Client: My target is the SAND domain of human Deformed epidermal autoregulatory factor 1 homolog: NWDPSVYDSELPVRCRNISGTLYKNRLGSGGRGRCIKQGENWYSPTEFEAMAGRASSKDWKRSIRYAGRPLQCLIQDGILN

The starting binder is an antibody Fv: VH: QVQLQESGPGLVKPSETLSLTCTVSGFSVSDNVWHWVRQAPGKGLEWLGVILFEGLIQYNTPFTSRLTISVDTSKNQFSLKLSSVTAADTAVYYCARESHDALLHWGQGTLVTVSS VL: EIVLTQSPDFQSVTPKEKVTITCRASQSVGLNFHWYQQKPDQSPKLLIKHIKESVSGIPSRFSGSGSGTDFTLTINSLEAEDAATYYCQQGFGLPVTFGQGTKLEIK

Folding the sequences together gives this model.
């Protein structure tokens, strides 16, 4: 079961040692759009993944997590596009 | 119910190595994020390091040369070794589990005294 | 390193009064900011996560607010059992850091 905060428009996310805030309305298809705010800057999911040292991964859905769960889980449950 | 329990010697001589183990029940040590935090008597909280997903371990900068954090999945434990201790390392040592970025579950803490 | 500075260091308070504790970060920490309570000889206990989100088992008199670099913990109607030291914490950047603590005593 998901914590109720999973349905907020803004989600705390983490990749390895880097945390950020994912804005659901800025996430486009295929991970397009700079939807993750980190500090004062905005990053696409792949840019955020690269910042955490995972540039060669090419799988941001498995690398970026909400509450310890890969974002792929949120996509599967219809919470993210 | 999640439980974390610190164990190890309560007294360590200067220049020796402080060694502690956190025994975990209720969660797999492999699928979670774990922290070590310490608190000198009468002082605030000092973060020591973290075990992140996929085995990535990060240390607080002053400790990088002396601190080793490790995992024993077969015993569902993680451990801390701090070498070359001085009286400044006297503290209560806590292990903690991260949930939603915050330290939700804490062990009860164990006092380690560094004294001749 | 992100420094968290709490204010005040110490406060003597009367039951039933509203108490506020502030924490200022040396740079923005996004949502990765949390509050803890620690009673004497006990482990810290998480009170508020992600600035303002409730934690199961924590009385509703505790609330958090703020954004960017300025954060506040509020105890709406102080109870005697709330005498403790309170810490803010950020996990946005490494190292993870805590504020220096705010000690509340009952008057």
């Amino acid at each position: 079961n998901w914590d109720p905060s999973v349905y907020d428009s803004e989600l705390p996310v983490r990749c390895r040692n880097i945390s950020g805030t994912l804005y659901k309305n800025r996430l486009g298809s295929g991970g397009r759009g700079r939807c993750i705010k980190q500090g004062e800057n905005w990053y696409s999911p792949t840019e955020f993944e690269a910042m955490a040292g995972r540039a060669s991964s090419k799988d941001w859905k498995r690398s970026i997590r909400y509450a310890g769960r890969p974002l792929q889980c949120l996509i599967q449950d219809g919470i993210l596009n | 119910q999640v439980q974390l329990q610190e164990s190890g010697p309560g007294l360590v001589k200067p220049s020796e190595t402080l060694s502690l183990t956190c025994t975990v029940s209720g969660f797999s040590v492999s699928d979670n994020v774990w922290h070590w935090v310490r608190q000198a008597p009468g002082k605030g909280l000092e973060w020591l390091g973290v075990i992140l997903f996929e085995g990535l371990i990060q240390y607080n900068t002053p400790f990088t040369s002396r601190l080793t954090i490790s995992v024993d999945t077969s015993k569902n434990q993680f451990s801390l070794k701090l070498s070359s201790v001085t009286a400044a390392d006297t503290a209560v040592y806590y292990c903690a589990r991260e949930s939603h970025d915050a330290l939700l579950h804490w062990g009860q803490g164990t006092l380690v005294t560094v004294s001749s | 390193e992100i420094v968290l500075t709490q204010s005040p260091d110490f406060q003597s308070v009367t039951p039933k009064e509203k108490v506020t504790i502030t924490c200022r970060a040396s740079q923005s920490v996004g949502l990765n900011f949390h509050w803890y309570q620690q009673k004497p000889d006990q482990s810290p206990k998480l009170l508020i996560k992600h600035i303002k989100e409730s934690v199961s088992g924590i009385p509703s008199r505790f609330s958090g607010s703020g954004s960017g670099t300025d954060f506040t913990l509020t105890i709406n109607s102080l109870e005697a059992e709330d005498a403790a030291t309170y810490y803010c914490q950020q996990g946005f950047g490494l190292p993870v850091t805590f504020g220096q603590g705010t000690k509340l005593e009952i008057k």

How does it sit?

Consultant: All structures and binding effects here come from a prediction model, not from laboratory measurement. Numbering is sequential along each chain. Binder residues are marked HC (heavy chain) or LC (light chain), and unmarked residues are the target's.

The heavy chain faces several arginines. HC E98 and HC D101 form salt bridges with R14, and HC E54 with R54. HC F53 lies against R65 and G68, HC L56 against R16, HC L52 against N17, and HC H100 against D3 and A67.

LC L31 covers P12 and T21, LC H50 also meets P12, LC N32 hydrogen-bonds to S19, and LC F92 rests on Q38 and G39. LC E53 sits near the similarly charged D3 and D8.

Client: What does HC F53S + HC L56E + LC L31T do?

Consultant: It underperforms badly in silico, so the start remains the baseline. Three hydrophobic side chains that covered R65, G68, R16, P12 and T21 become polar. Lost packing is a plausible cause, but the model cannot place this binder reliably, so its new contacts are unknown.

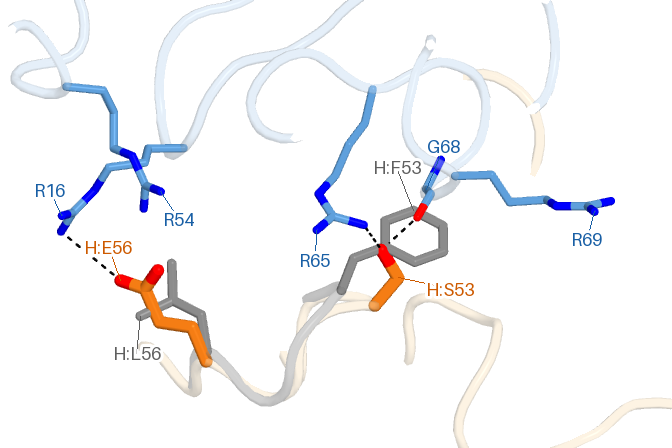
HC F53S + HC L56E near R16, R65 and G68, with the old binder laid onto the new pose, old side chains gray, new ones orange and target residues blue. Dashes in these pictures mark polar contacts in a single prediction; the text counts only contacts that most of the models share.

Client: And HC F53E + HC D101M?

Consultant: This design outperforms the start in silico and becomes the baseline. HC M101 gives up the salt bridge to R14 and lies along P12, V13 and R14, while HC E53 pairs with R14 and still touches R65. Moving the charge may free HC 101 to cover the strand, though neither change is tested alone.

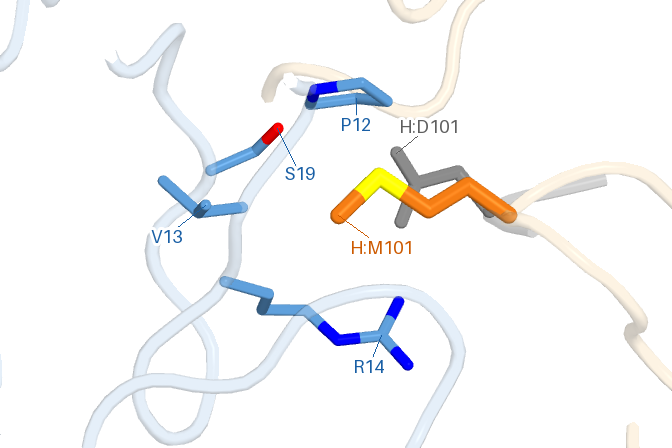
HC D101M beside P12, V13 and R14.

Client: How about HC M101A + LC F92Q + LC L94H?

Consultant: By the model, it is far less likely to bind. Alanine cannot match methionine's reach along P12 to R14, and the ring against Q38 is removed, whereas LC L94 only grazed N17. No dependable pose emerges to show which loss matters.

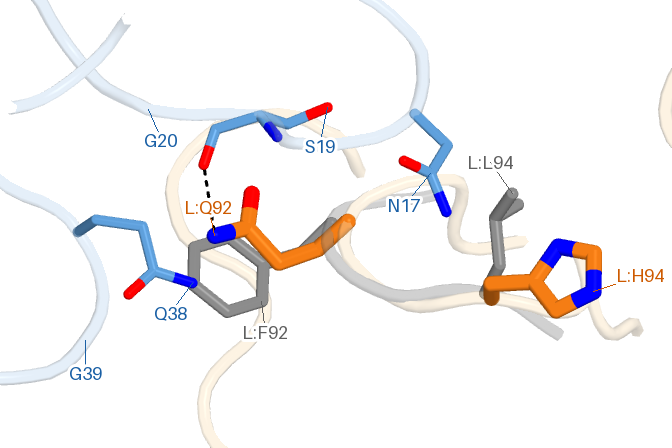
LC F92Q + LC L94H near N17, S19 and Q38.

Client: What about HC L56D + LC G30T + LC H50F?

Consultant: It underperforms the baseline in silico. HC D56 replaces packing on R16 with a salt bridge, LC T30 gains a hydrogen bond to T21, and LC F50 stays on P12. LC F92 leaves Q38, but the contacts do not clearly explain the decline.

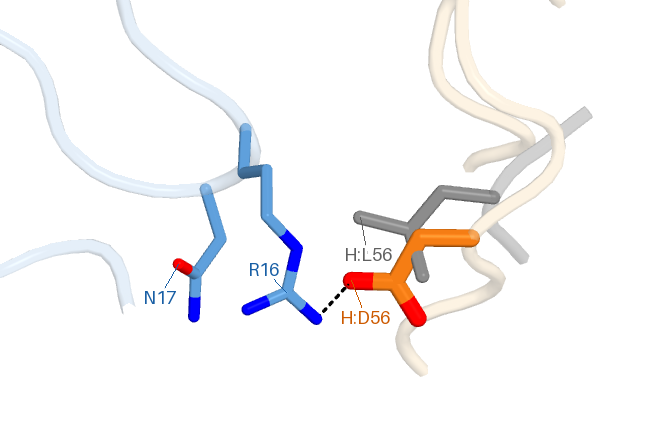
HC L56D beside R16 and N17.

Client: And HC M101H + LC E53S?

Consultant: The model finds this more likely to bind, and both changes carry forward. HC H101 keeps contact with P12 and R14 and adds a hydrogen bond to the P12 backbone. LC S53 hardly reaches the target, but it removes a negative charge beside D3 and D8, which probably eases repulsion.

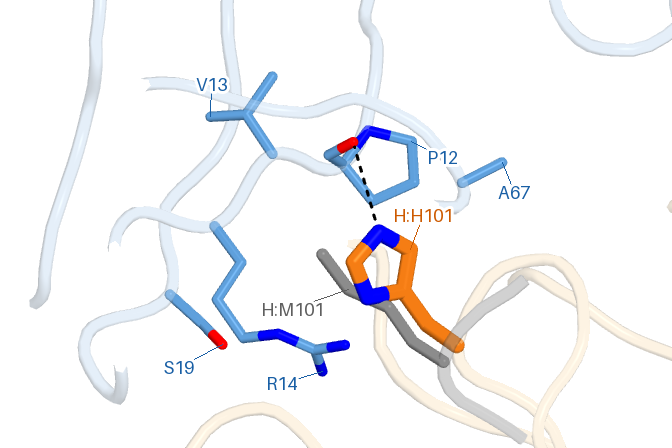
HC M101H beside P12, V13 and R14.

Client: How does HC V33E + LC F92S fare?

Consultant: In silico, it underperforms. HC E33 forms salt bridges with R14 and R65 where valine made little contact, but HC E53 loses its own bridge to R14 and pairs with R65. LC S92 gives up the ring's packing on S19 and Q38, a loss the rearranged charges may not repay.

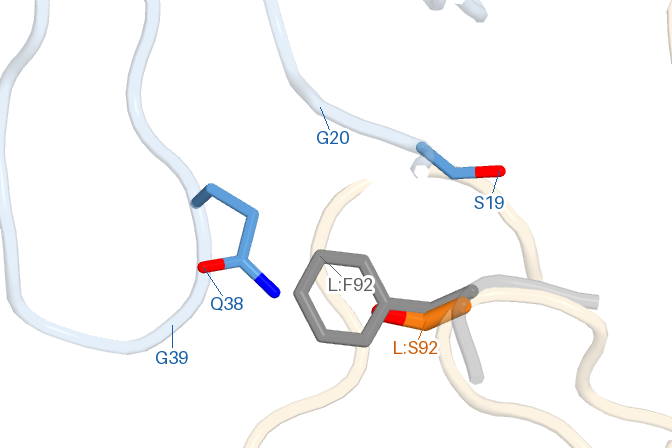
LC F92S near S19 and Q38.

Client: What happens with HC L52Q + LC G30Q?

Consultant: Binding becomes less likely, by the model. LC Q30 hydrogen-bonds to T21 and the backbones of K37 and G39, well beyond glycine's reach. However, HC Q52 loses leucine's fit against R14 and N17, and HC E54 parts from R54. Those losses may outweigh the gains.

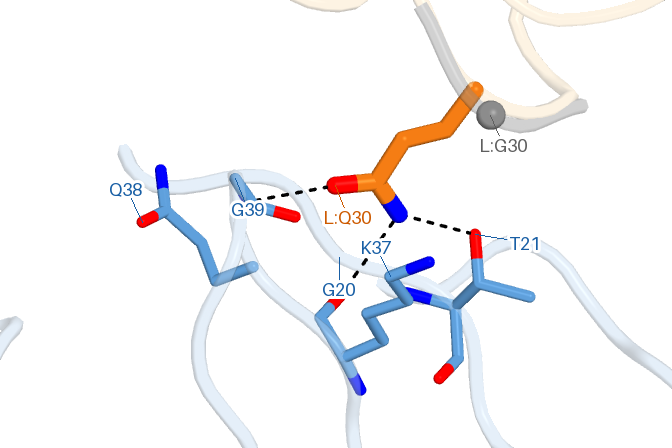
LC G30Q near T21, K37 and G39.

Client: And HC E53P alone?

Consultant: It underperforms by a wide margin in silico. The glutamate bridged to R14 and lay against R65, and with proline there is no trustworthy pose. Proline restricts the backbone and lacks an amide hydrogen, so it may distort CDR-H2.

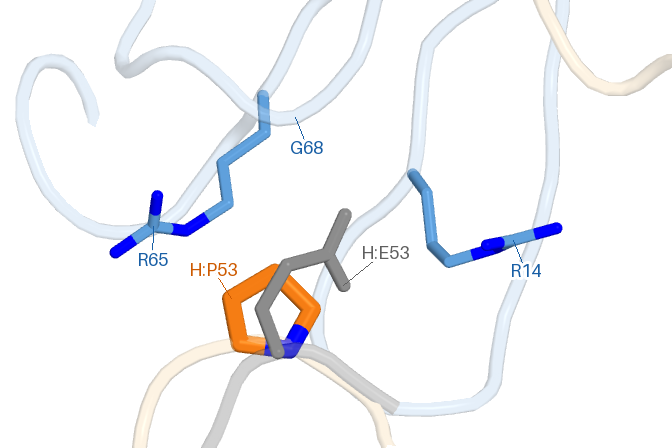
HC E53P near R14, R65 and G68.

Client: What about HC E53L + LC L31I + LC N32F?

Consultant: This design slightly outperforms the baseline in silico and replaces it. LC F32 spreads over P12, S19 and G20, where asparagine only brushed S19 in the baseline. HC L53 keeps R65 without the bridge to R14, and LC I31 loses E10 and L11. The small gain may reflect offsetting effects.

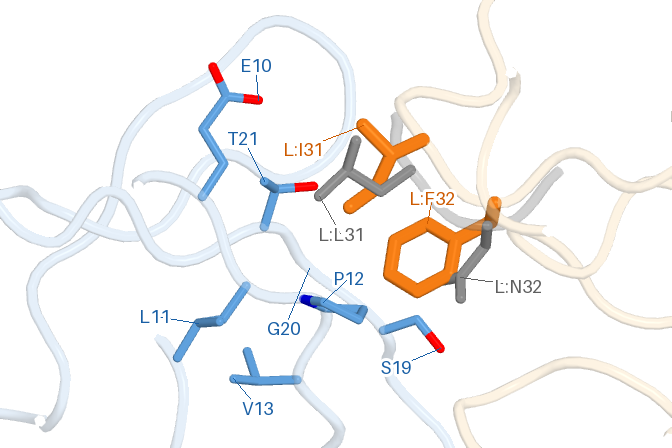
LC L31I + LC N32F beside P12, S19, G20 and T21.

Client: And HC H101M + LC F32W?

Consultant: The model rates it much less likely to bind. HC M101 keeps its packing but loses the hydrogen bond to P12. LC W32 reaches further, to V13 and R14, and bonds to the G20 backbone, while contacts with Y66 and Q38 disappear elsewhere. The larger ring may shift the fit, though these contacts hardly explain so large a drop.

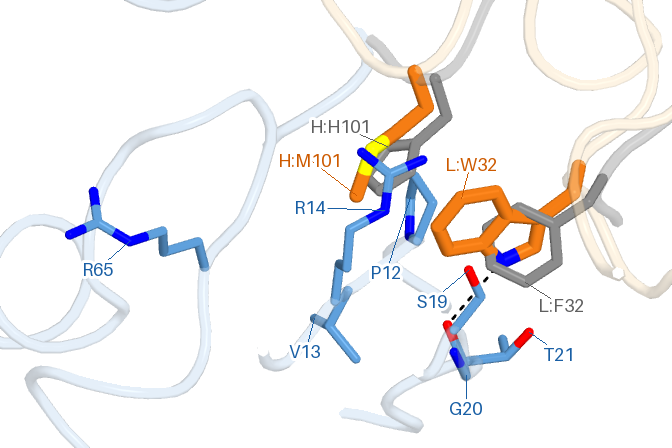
HC H101M + LC F32W around P12, V13, R14 and G20.

Client: How about HC H100D + LC F32S?

Consultant: It underperforms severely in silico. HC D100 gains hydrogen bonds to S5 and Y66, but puts a negative charge beside D3, where histidine had packed. LC S32 leaves P12, S19 and G20 largely without the cover the ring gave. Repulsion and lost packing could both contribute.

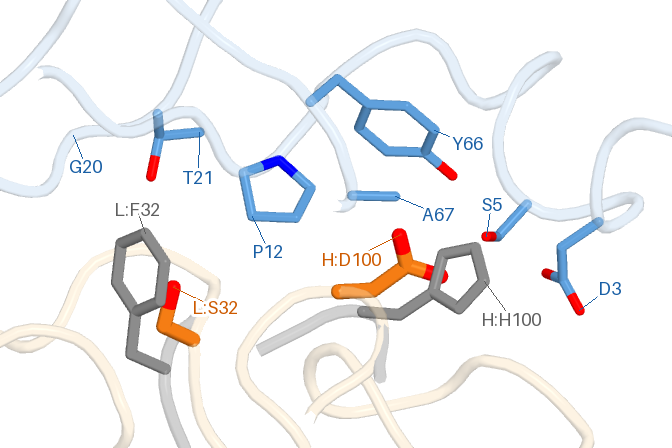
HC H100D + LC F32S near D3, S5, P12 and Y66.

Client: What does HC H101F + LC S53Y give?

Consultant: It comes out about level in silico, so the baseline stays. HC F101 covers P12, V13 and R14 without histidine's hydrogen bond. LC Y53 reaches S5 and hydrogen-bonds to D8, which serine only skimmed. Either both changes matter little or they cancel.

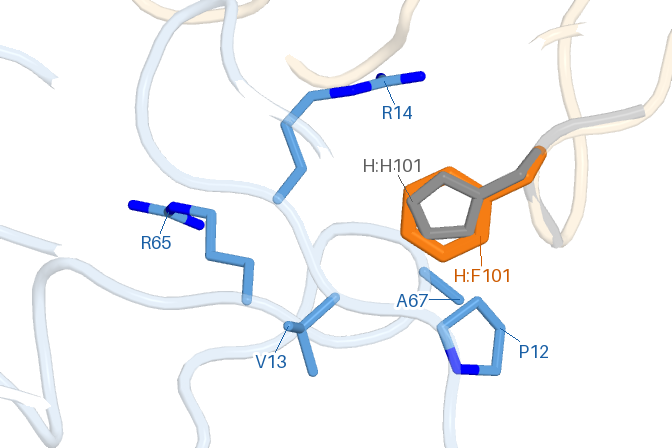
HC H101F beside P12, V13 and R14.

Client: And HC H101Y + LC F32R?

Consultant: By the model, this pair is less likely to bind. HC Y101 adds hydrogen bonds to the backbones of R65 and A67, and LC R32 to those of V13 and G20. Meanwhile LC I31 leaves T21 and LC H50 leaves P12. Polar groups must shed water to make such bonds, which may cost more than it returns here.

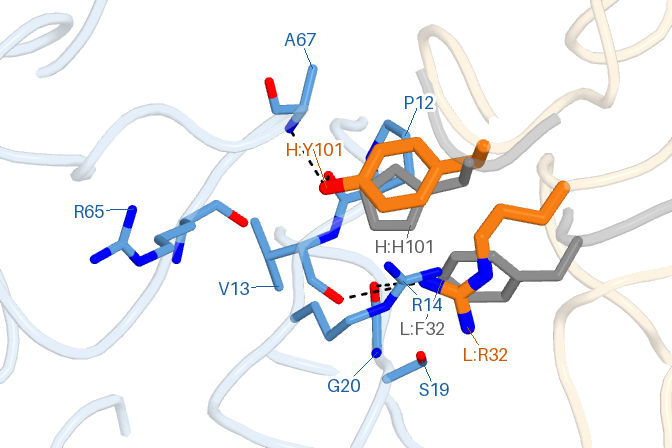
HC H101Y + LC F32R among P12, V13, G20, R65 and A67.

Client: What about LC I31L?

Consultant: It outperforms in silico and becomes the baseline. Restoring leucine keeps P12 and T21 and regains E10 and L11, while LC F92 picks up S19. Leucine branches further from the backbone than isoleucine, a shape that apparently suits this strand better.

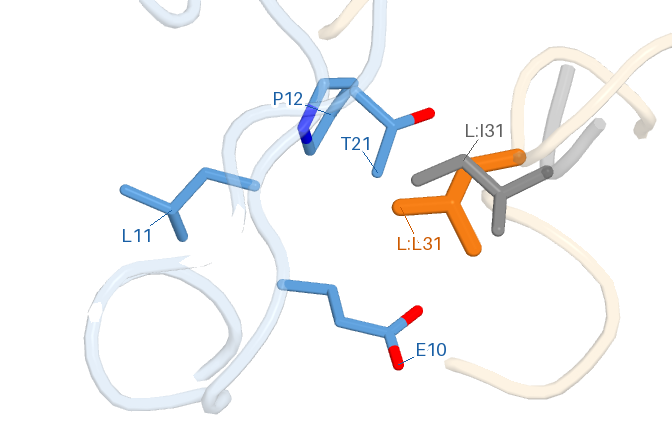
LC I31L beside E10, L11, P12 and T21.

Client: And HC H101M by itself?

Consultant: Predicted binding is essentially unchanged, and histidine stays. Both residues lie against P12 and R14, and methionine adds V13. This suggests that LC E53S drove the gain when paired with HC M101H, and LC F32W the loss when paired with HC H101M, although the surrounding sequences differ.

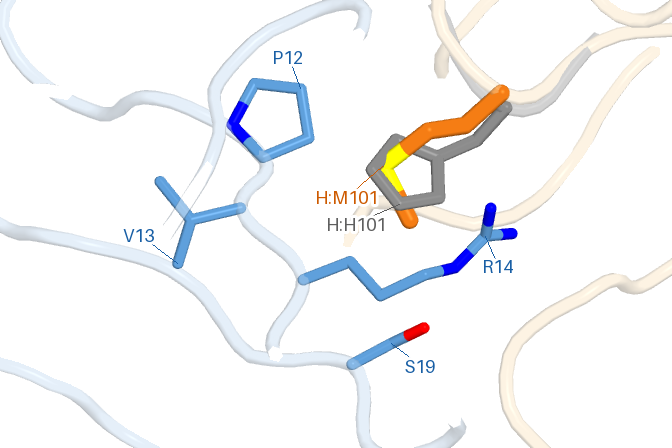
HC H101M beside P12, V13 and R14.

Client: How does LC G30E + LC S53K do?

Consultant: It is more likely to bind, by the model, and is the new baseline. Where glycine had no stable contact, LC E30 hydrogen-bonds to the T21 side chain and the backbones of T21 and G39. LC K53 turns serine's faint contacts into packing on S5 and a salt bridge with D8, complementing that acidic patch.

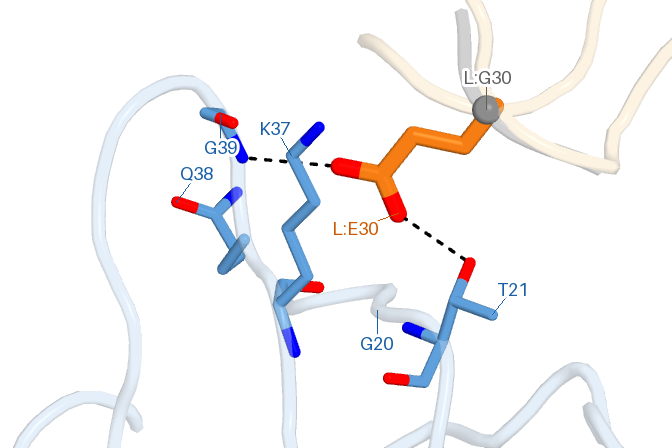
LC G30E near T21 and G39.

Client: And HC H101I + LC F92Q?

Consultant: This one underperforms heavily in silico. HC I101 touches P12 and R14, but its side chain cannot make histidine's bonds to the P12 and A67 backbones. LC Q92 loosens the contact with S19, and LC E30 loses its bonds to T21. The two changes cannot be separated here.

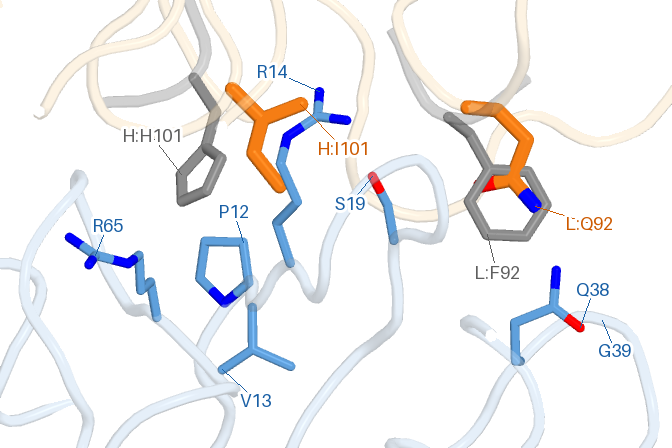
HC H101I + LC F92Q near P12, R14, S19 and Q38.

Client: What about LC E30N?

Consultant: The model makes it less likely to bind. Asparagine keeps the bond to the G39 backbone but loses both to T21, and neighbouring LC L31 slips off E10 and P12. Glutamate's extra length and two accepting oxygens probably help it span both sites.

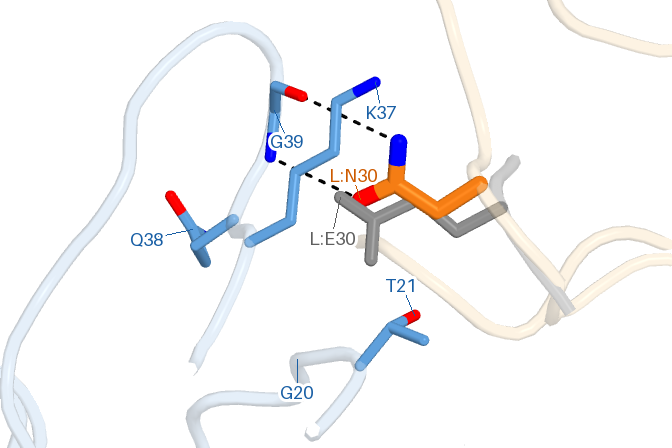
LC E30N near T21 and G39.

Client: And LC L31I + LC F32L?

Consultant: It underperforms the baseline in silico. LC L32 holds P12 but no longer covers S19 and G20, LC I31 trades E10 for L11, and LC E30 loses its bond to the T21 backbone. CDR-L1 seems to need particular shapes as well as hydrophobicity.

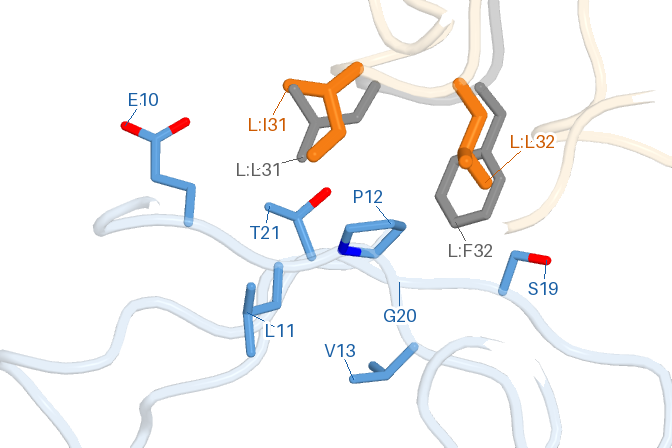
LC L31I + LC F32L beside E10, L11, P12, S19 and G20.

Client: Which design is best overall?

Consultant: The one carrying HC F53L + HC D101H + LC G30E + LC N32F + LC E53K. It far outperforms the start in silico, and its interface is confidently predicted. Its sequence is: VH: QVQLQESGPGLVKPSETLSLTCTVSGFSVSDNVWHWVRQAPGKGLEWLGVILLEGLIQYNTPFTSRLTISVDTSKNQFSLKLSSVTAADTAVYYCARESHHALLHWGQGTLVTVSS VL: EIVLTQSPDFQSVTPKEKVTITCRASQSVELFFHWYQQKPDQSPKLLIKHIKKSVSGIPSRFSGSGSGTDFTLTINSLEAEDAATYYCQQGFGLPVTFGQGTKLEIK

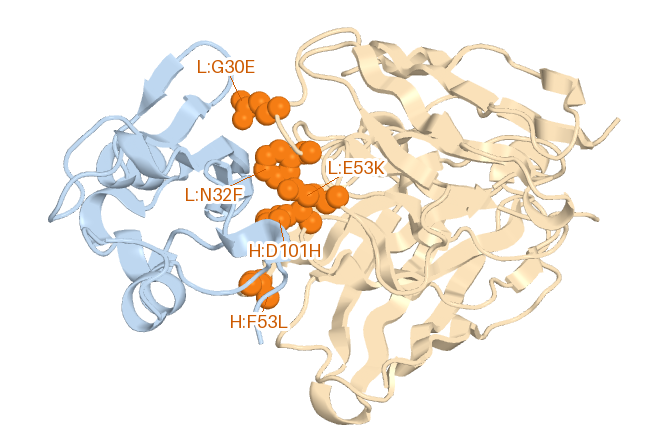
The whole final complex, with the target pale blue, the binder pale orange and side chains that differ from the start as orange spheres.

Client: So what does this target want from a binder?

Consultant: The predictions favor a closely fitted CDR-L1 over the strands around P12 and T21: glutamate at LC 30 to link T21 and G39, leucine at LC 31, and phenylalanine at LC 32. Single changes support the first two, while the third rests on combinations. Near D3 and D8, they favor lysine at LC 53, alongside LC K49, which pairs with D3. Every design replacing LC F92 underperforms in silico, though none replaces it alone.

On the heavy chain, the favored design pairs HC E98 with R14 and HC E54 with R54, and lays leucines at HC 52, 53 and 56 against R14, R65 and R16. HC 101 appears to need a sizeable side chain on P12, with histidine and methionine about equal.

The predictions argue against proline at HC 53 and, less directly, against acids facing D3 or D8, tryptophan or smaller residues at LC 32, and exchanging hydrophobic packing for extra polar contacts.